# Design review: a minibinder for the helical groove of a winged helix protein

The site on this target poses a mixed chemical problem. Much of it is greasy and aromatic, with two tryptophans and two phenylalanines close together, which calls for a well-fitted nonpolar surface. Around that patch lie serines, a lysine and exposed backbone groups, which lose their hydrogen bonds to water when covered and need polar partners in return. A binder has to satisfy both without blurring the two.

The target was a winged helix DNA-binding domain-containing protein from an unclassified Candidatus Micrarchaeota. The binder was a 67-residue minibinder built mainly of helices. The complexes were computer models, and every outcome below was computed from them; nothing was measured.

Target sequence: MPASLPDIVSDSKALNSKVFSLPRLLILSSLDELPERESAQYRELKGALGLGDGVLFANLKALLQMGYIQEGEAKVEERNMTVYSIAKEGKEELKRLREWFLKWINLGGENEGHK

Starting binder sequence: MIKLLIEAVKNAKEKDKKGKEFFAIFFAGLESDEQEEAKKAAKEVIKESDPETAKQLTELYDHFFNQ

Backbone model:
């Protein structure tokens, strides 16, 4: 569907600007792509995203504080490992961001450029 | 996401180029060290845009780069 700049601006007001950073979007996207009921270990996120420890840790804390992800423990081969999963609120925010992003991609569309 | 962005830029029409230029600059500048350069470049795109587009892009700029 074609998108318009006014629609993009209007929709942007529902977005949390604090989530709109590359590390935070990558973390949310990675966790959202996991199968249902799955969680990711810290080291799995670090390896998959290529982020340094300081960057990853700070952004995980921010997302936890915002309520977009959850921290837990899982027993993996007799060891307790810290794991992360996306929360309902995080899935909803990421869905809004994805829909907003697609409007940018479709900005102008064929012919009209409105709607 | 990145593949979709690349395809969208390739297909941009002239009338929509300012909006897509703004978005590309905006997305690229999400890291703090590049954010000041991105802010400056985004303001230049706003300055070069027609009045209605400039108004819309200014609202986006204010929402994401603050207040």
């Amino acid at each position: 569907m074609p998108a318009s700049l006014p629609d993009i601006v209007s929709d942007s007001k529902a977005l949390n600007s604090k989530v709109f950073s590359l590390p935070r979007l990558l973390i949310l996207s990675s966790l959202d792509e996991l199968p249902e009921r799955e969680s990711a270990q810290y080291r799995e996120l670090k390896g998959a995203l290529g982020l340094g420890d300081g960057v990853l840790f700070a952004n995980l804390k921010a997302l936890l504080q915002m309520g977009y992800i959850q921290e837990g423990e899982a027993k993996v081969e007799e060891r307790n490992m810290t794991v992360y999963s996306i929360a309902k609120e995080g899935k909803e925010e990421l869905k809004r961001l994805r829909e907003w992003f697609l409007k940018w991609i479709n900005l102008g569309g064929e012919n009209e450029g409105h709607k | 996401m990145i593949k979709l962005l690349i395809e969208a830029v390739k297909n941009a029409k002239e009338k929509d180029k300012k909006g897509k230029e703004f978005f590309a600059i905006f997305f690229a500048g999400l890291e703090s060290d590049e954010q000041e350069e991105a802010k400056k470049a985004a303001k230049e795109v706003i300055k070069e845009s027609d009045p209605e587009t400039a108004k819309q892009l200014t609202e986006l700029y204010d929402h994401f780069f603050n207040q």

In the starting model, binder helix 4 lay along target Leu5, Pro6, Val9 and Ser12, while binder helix 2 faced target Phe20, Phe101, Trp104 and Leu107. Each round below was compared with the parent, the best design up to that point.

1. The first round paired F22I with H63T. Binder Phe22, on helix 2, had no steady target contact. Binder His63, on helix 4, hydrogen-bonded to the backbone of target Ser12 and Leu15 and touched the Ser12 side chain. Upon F22I and H63T, the complex was predicted to form less readily, and the parent stayed. Neither new side chain settled into a reliable position. Threonine is shorter than histidine and may not have reached the same backbone groups, though the pair cannot be separated.

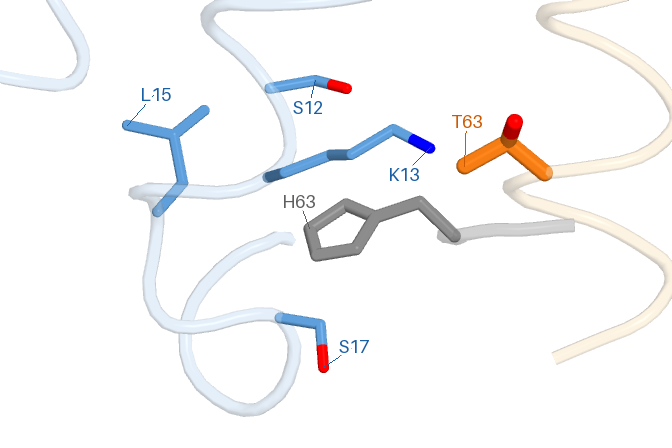
H63T on the binder, with the old side chain in gray, the new one in orange and target Ser12, Lys13, Leu15 and Ser17 in blue. In every panel, a dashed line is a polar contact in that particular model; some don't hold up in repeat predictions, and the text doesn't count them.

2. This round combined K13Q, L30I and E59G. Binder Lys13, in a loop, formed a salt bridge with target Glu110. Binder Leu30, also in a loop, lay against target Phe20 and Ser21. Binder Glu59, on helix 4, touched target Val9 and formed a salt bridge with target Lys13. Under the three replacements, the interface was predicted to become weaker, so none was kept. No new side chain was placed with confidence. Two charged partners were removed at once, a plausible cost, but the round does not say which change mattered.

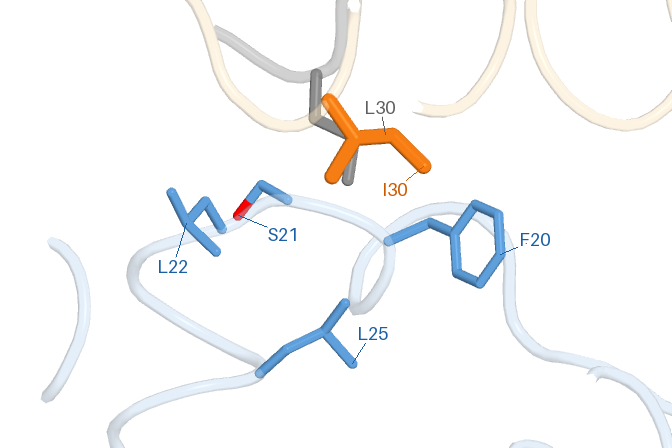
L30I on the binder, beside target Phe20, Ser21, Leu22 and Leu25.

3. L30K was then tried alone. The parent's leucine made nonpolar contact with target Phe20 and touched Ser21. L30K was predicted to have little or no effect on binding, and the parent was retained. The lysine side chain hydrogen-bonded to the backbone of target Ser17 and still touched Ser21. Nearby, binder Phe26 gained target Trp100, and binder Phe27 gained target Phe20 and Leu22. A polar contact may have made up for the lost greasy one.

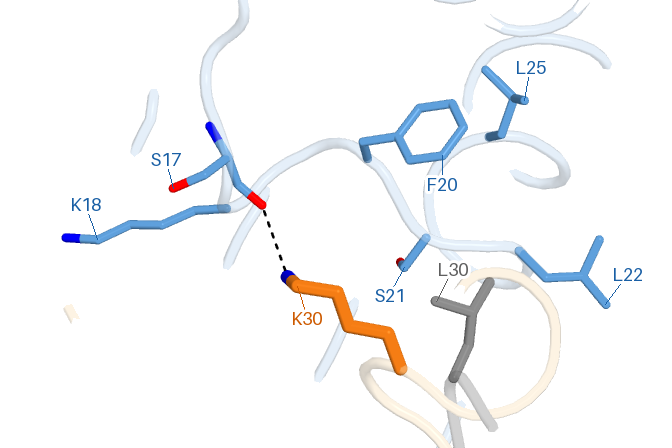
L30K on the binder, beside target Ser17, Lys18, Phe20, Ser21, Leu22 and Leu25.

4. Q56F changed a helix 4 residue that rested on target Leu5, Pro6 and Val9. Upon Q56F, the complex was predicted to form less readily, and the glutamine stayed. The phenylalanine had no dependable position. The neighbors are nonpolar, so greasiness alone did not secure a gain; the glutamine's polar end may have suited this spot.

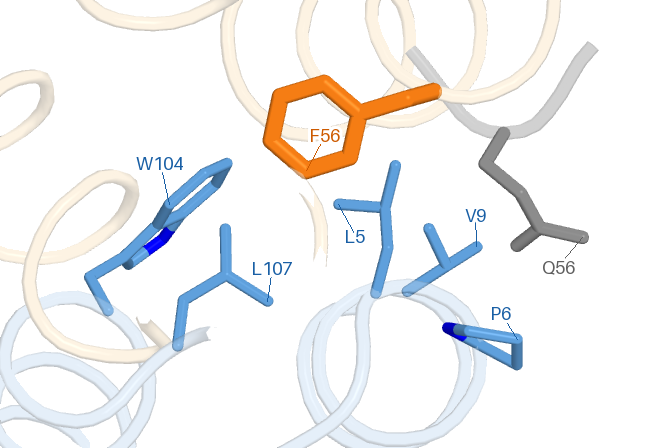
Q56F, laid onto the earlier design's pose, near target Leu5, Pro6, Val9, Trp104 and Leu107.

5. L5F and K15L came together. Binder Leu5, on helix 1, only grazed target Ile105, and binder Lys15, on helix 2, had no steady contact. Under L5F and K15L, the interface was predicted to become weaker, leaving the parent unchanged. Neither new side chain was placed reliably. With so little contact at either position beforehand, the contacts do not explain the loss.

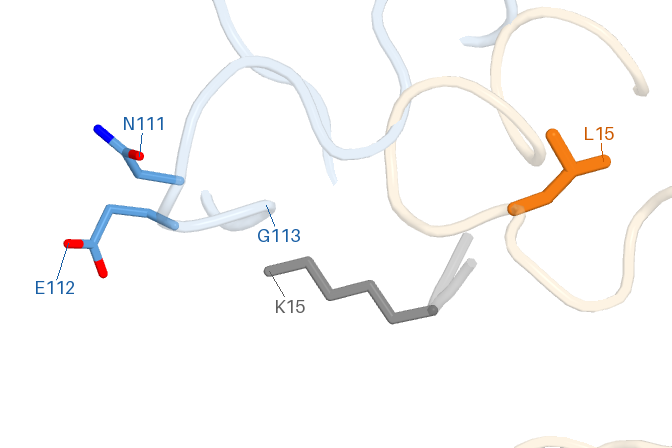
K15L, laid onto the earlier design's pose, near target Asn111, Glu112 and Gly113.

6. E59Y returned to the helix 4 glutamate that touched target Val9 and paired with target Lys13. E59Y was predicted to weaken binding, and the glutamate was kept. The tyrosine took no clear position. It is uncharged, so it could not replace the salt bridge, which is one likely part of the cost.

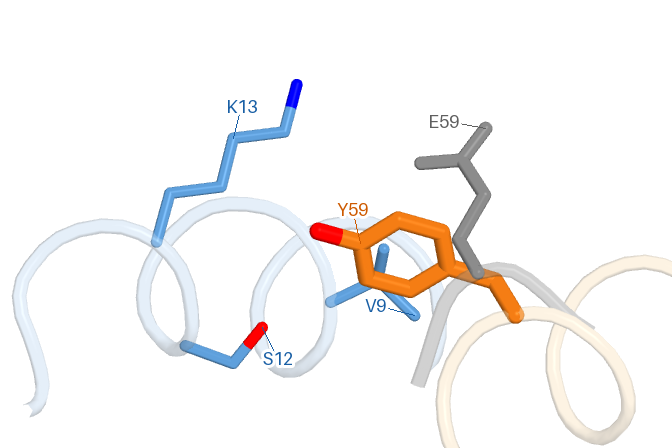
E59Y on the binder, near target Val9, Ser12 and Lys13.

7. This round joined F22L and F26Y, both on helix 2. Binder Phe22 had no steady contact, while binder Phe26 lay against target Phe20. Upon F22L and F26Y, the complex was predicted to form less readily, and the parent carried on. Neither new residue had a trustworthy placement. Tyrosine brings a polar hydroxyl to a greasy contact, which may have hurt, but the leucine could equally have been responsible.

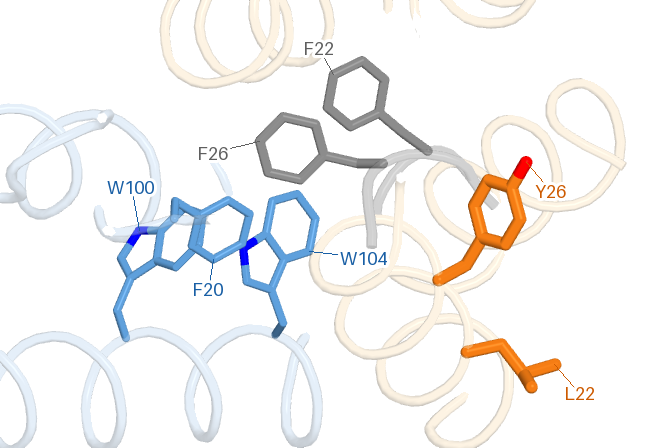
F22L and F26Y, laid onto the earlier design's pose, near target Phe20, Trp100 and Trp104.

8. F64Y altered a helix 4 side chain that touched target Ser12, Ser17, Phe20 and Trp100. Under F64Y, the interface was predicted to become weaker, so the phenylalanine remained. The tyrosine could not be placed with assurance. The two side chains differ only by a hydroxyl, so the likely cost was burying that polar group among mostly greasy neighbors.

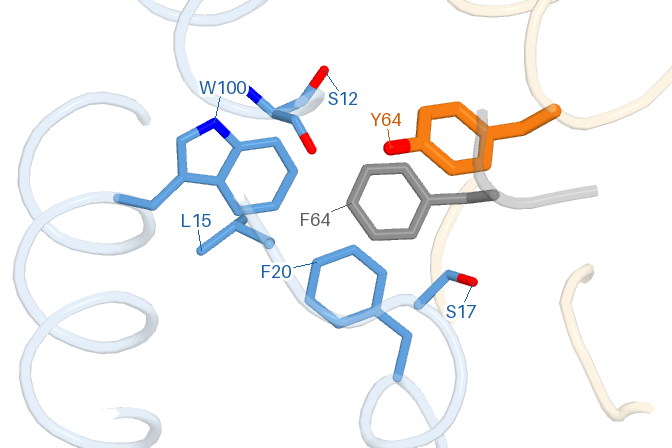
F64Y on the binder, near target Ser12, Leu15, Ser17, Phe20 and Trp100.

9. L60Y replaced a helix 4 leucine that sat against target Val9 and Trp104. L60Y was predicted to weaken binding, and the leucine was retained. No firm position emerged for the tyrosine. It is considerably bulkier than leucine, and the space here may not have allowed for it.

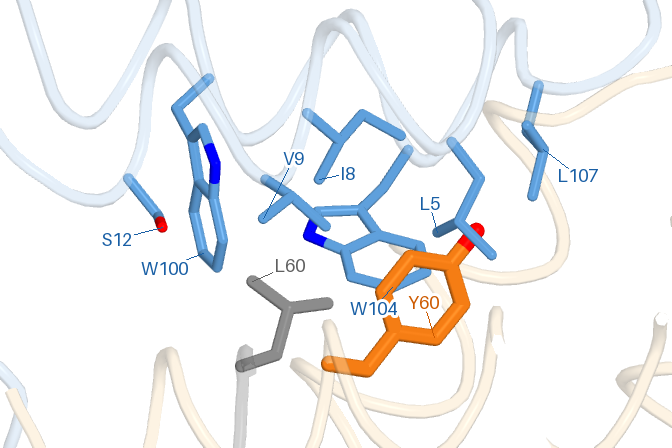
L60Y, laid onto the earlier design's pose, near target Leu5, Ile8, Val9, Ser12, Trp100, Trp104 and Leu107.

10. Q56I put a smaller nonpolar side chain where glutamine touched target Leu5, Pro6 and Val9. Upon Q56I, the complex was predicted to form less readily, and glutamine was kept again. The isoleucine's placement was uncertain. Like phenylalanine, it lacks the amide, which fits the idea that a polar end is useful here.

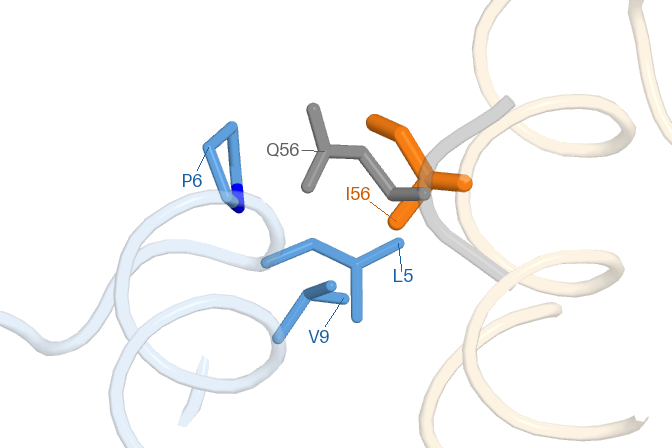
Q56I on the binder, near target Leu5, Pro6 and Val9.

11. Three replacements arrived together: A8S, F23A and H63K. Binder Ala8, on helix 1, touched target Ile105. Binder Phe23, on helix 2, covered target Phe101 and Trp104. Binder His63 bonded to the backbone of target Ser12 and Leu15. Under the trio, the interface was predicted to become stronger, and this design became the parent. Ser8 hydrogen-bonded to the backbone of target Ile105, Ala23 kept only Trp104, and Lys63 touched Ser12 and Leu15 while bonding to the Leu15 backbone. Binder Leu5 gained target Phe101, Trp104 and Ile105, while binder Glu59 lost its salt bridge with target Lys13. The smaller Ala23 may have made room for Leu5, but credit cannot be divided.

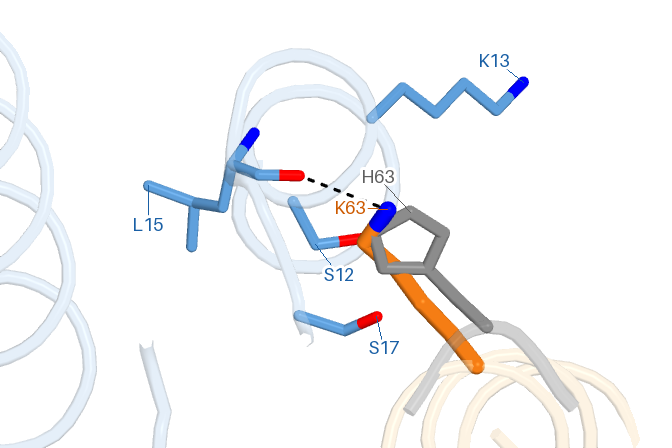
H63K on the binder, near target Ser12, Lys13, Leu15 and Ser17.

12. On the new parent, G19A, F22L and F26I were combined on helix 2. Binder Gly19 grazed target Trp104 and Leu107, Phe22 grazed Trp104, and Phe26 touched Phe20 and Trp100. The set was predicted to weaken binding, and the parent held. The binder shifted: Ala19 touched target Leu5 and its backbone hydrogen-bonded to Trp104, while Leu22 and Ile26 both moved onto Trp104. Binder Met1 lost Phe101, and binder Leu5 lost Phe101 and Trp104. Those losses may outweigh the gains, but no single replacement can be blamed.

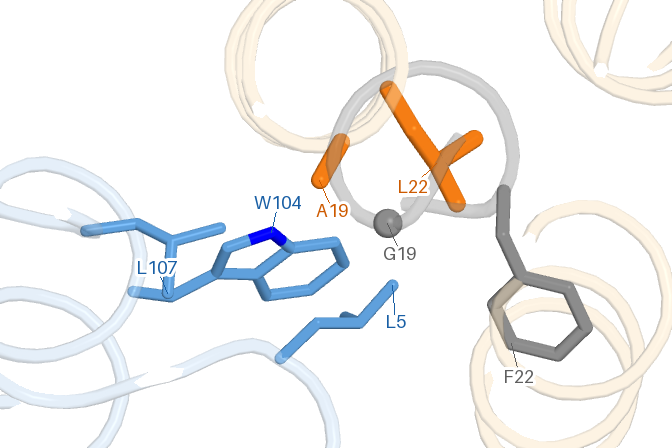
G19A and F22L on the binder, near target Leu5, Trp104 and Leu107.

13. F27Y was paired with K63E. Binder Phe27, on helix 2, touched target Phe20, Trp100, Phe101 and Trp104; binder Lys63 touched Ser12 and Leu15 and bonded to the Leu15 backbone. Upon F27Y and K63E, the complex was predicted to form less readily, and neither was kept. Tyr27 held only Trp100 and Phe101, and Glu63 merely brushed Ser17. Contact was lost at both positions, so either could account for the result.

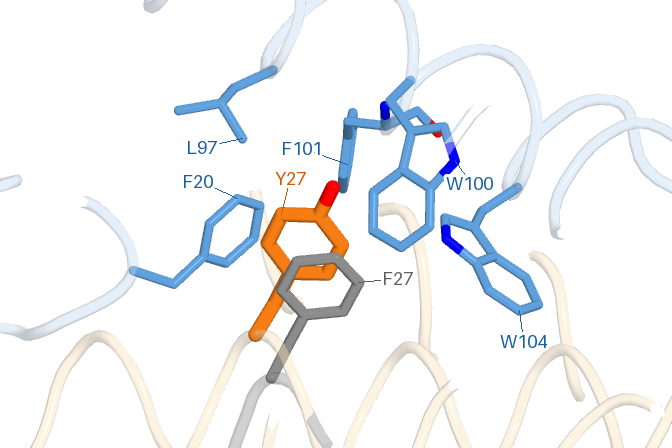
F27Y on the binder, near target Phe20, Leu97, Trp100, Phe101 and Trp104.

14. A23L and F26A moved bulk from one helix 2 position to another. Binder Ala23 touched target Trp104, and binder Phe26 touched Phe20 and Trp100. Under A23L and F26A, the interface was predicted to become weaker, and the parent stayed. Neither side chain was positioned convincingly. Alanine offers little surface to two large aromatics, a probable cost, though the leucine may also have contributed.

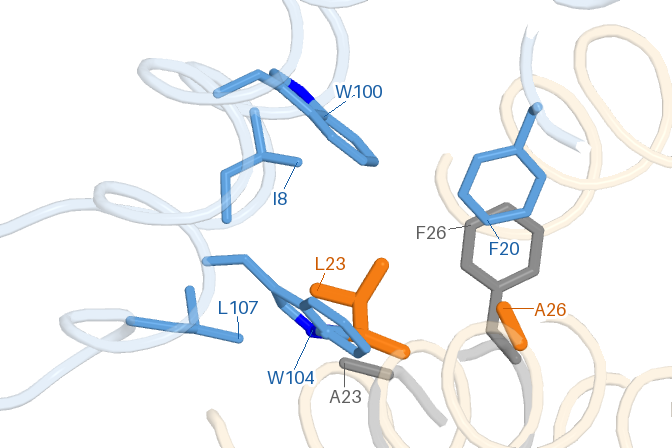
A23L and F26A on the binder, near target Ile8, Phe20, Trp100, Trp104 and Leu107.

15. G19A returned, now with E31G. Binder Gly19 grazed target Trp104 and Leu107, and binder Glu31, in a loop, grazed Leu22. The pair was predicted to improve binding and became the parent. Ala19 settled against target Leu5, while Gly31 made only faint contact with Leu22 and Pro23. The added methyl group at position 19 may have helped by covering Leu5, but the two changes were not tested apart.

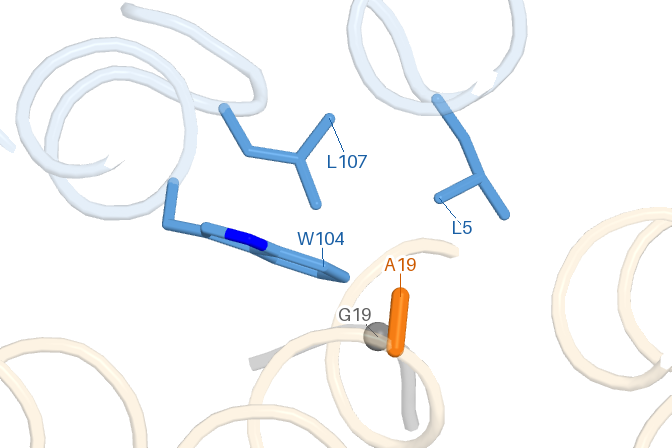
G19A on the binder, near target Leu5, Trp104 and Leu107.

16. F22L was tested alone. Binder Phe22 just grazed target Trp104. Upon F22L, the complex was predicted to form less readily, and phenylalanine was kept. Leu22 had no steady contact, and elsewhere binder Phe26 lost Trp100 and binder Gln67 lost Ser17. Those losses are distant from a residue that touched so little, so Phe22 may act mainly by supporting the binder itself.

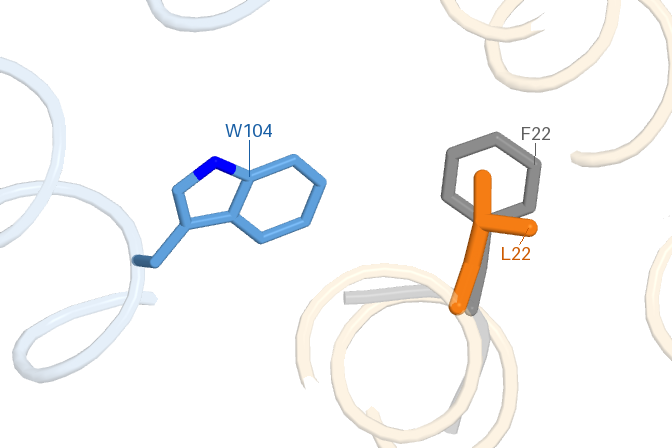
F22L on the binder, near target Trp104.

17. A12S, in a loop without steady target contact, came with L60W, at the helix 4 leucine against target Val9 and Trp104. Under A12S and L60W, the interface was predicted to become much weaker, and the parent was unchanged. Neither residue had a credible placement. Tryptophan is far larger than leucine, so crowding is a reasonable suspicion, though A12S was not tested separately.

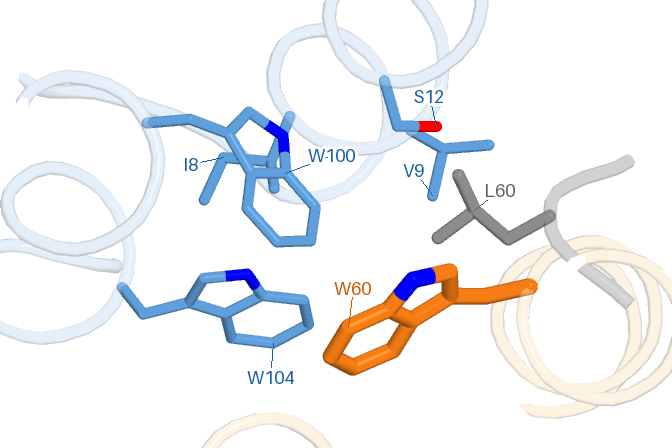
L60W on the binder, near target Ile8, Val9, Ser12, Trp100 and Trp104.

18. F26L trimmed the helix 2 phenylalanine that touched target Phe20 and Trp100. F26L was predicted to improve binding, and it was carried forward. Leu26 kept both aromatic contacts, and binder Leu30 gained target Leu25. A smaller greasy side chain evidently sufficed in the model, but the contacts do not fully explain why it did better.

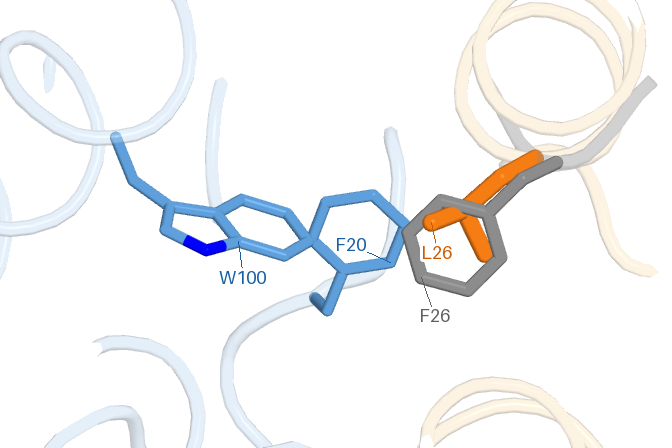
F26L on the binder, near target Phe20 and Trp100.

19. L26I was joined with L30K. Binder Leu26 touched target Phe20 and Trp100; binder Leu30 touched Phe20, Ser21, Leu22 and Leu25, with a backbone-to-backbone hydrogen bond to Leu22. Upon L26I and L30K, the complex was predicted to form more readily, and the pair was adopted. Ile26 kept only Phe20. The Lys30 side chain bonded to the backbone of Ser17 and Phe20, and the Leu22 bond remained. Binder Leu5 gained Trp104, and binder Thr53 gained target Leu5. The new polar bonds may have repaid the lost greasy contact, though the pair was not separated.

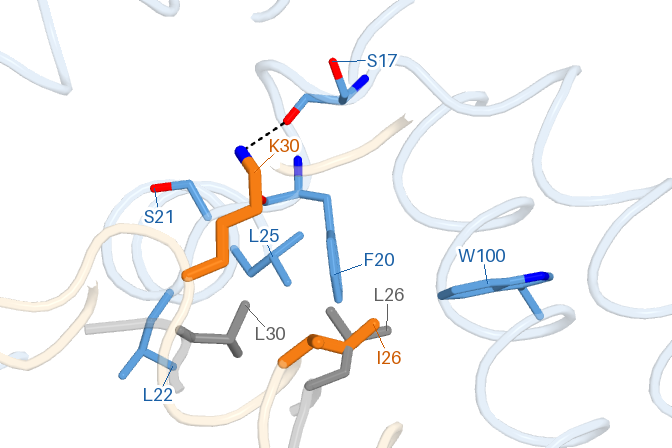
L26I and L30K on the binder, near target Ser17, Phe20, Ser21, Leu22, Leu25 and Trp100.

That last design was the best overall, and its predicted binding was far better than the starting binder's. It carried A8S, G19A, F23A, F26I, L30K, E31G and H63K.

Final binder sequence: MIKLLIESVKNAKEKDKKAKEFAAIIFAGKGSDEQEEAKKAAKEVIKESDPETAKQLTELYDKFFNQ

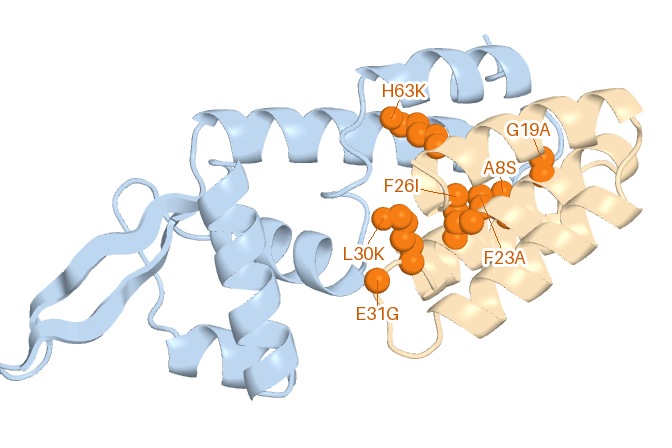
The whole final complex, with the target in pale blue, the binder in pale orange and the side chains that differ from the start as orange spheres.

What the predictions favor here is a compact greasy core with polar side chains at its rim. Binder positions 5, 27, 60 and 64 carry much of the core. Leucine is favored at 60, where tyrosine was worse and tryptophan came with a large loss, and phenylalanine at 64, where even an added hydroxyl hurt. Phenylalanine at 27 and leucine at 5 look worth keeping, though their replacements were tested only in company. Position 26 seems to want a mid-sized nonpolar side chain: leucine helped alone and isoleucine did well with L30K, but isoleucine, tyrosine and alanine each appeared in losing combinations. Small residues at 19 and 23 belong to the best design, without separate proof.

At the rim, lysine at 63 and 30 can reach target backbone groups near Ser12 to Phe20, and serine at 8 can reach Ile105. Lysine at 30 was neutral alone and part of a gain later, so its value may depend on its surroundings. Glutamine at 56 is better left alone, as is glutamate at 59, even though the best design no longer shows its salt bridge. Phenylalanine at 22 should also stay, despite touching little. The main things to avoid are oversized side chains at 60, purely greasy ones at 56, and a new hydroxyl at 64.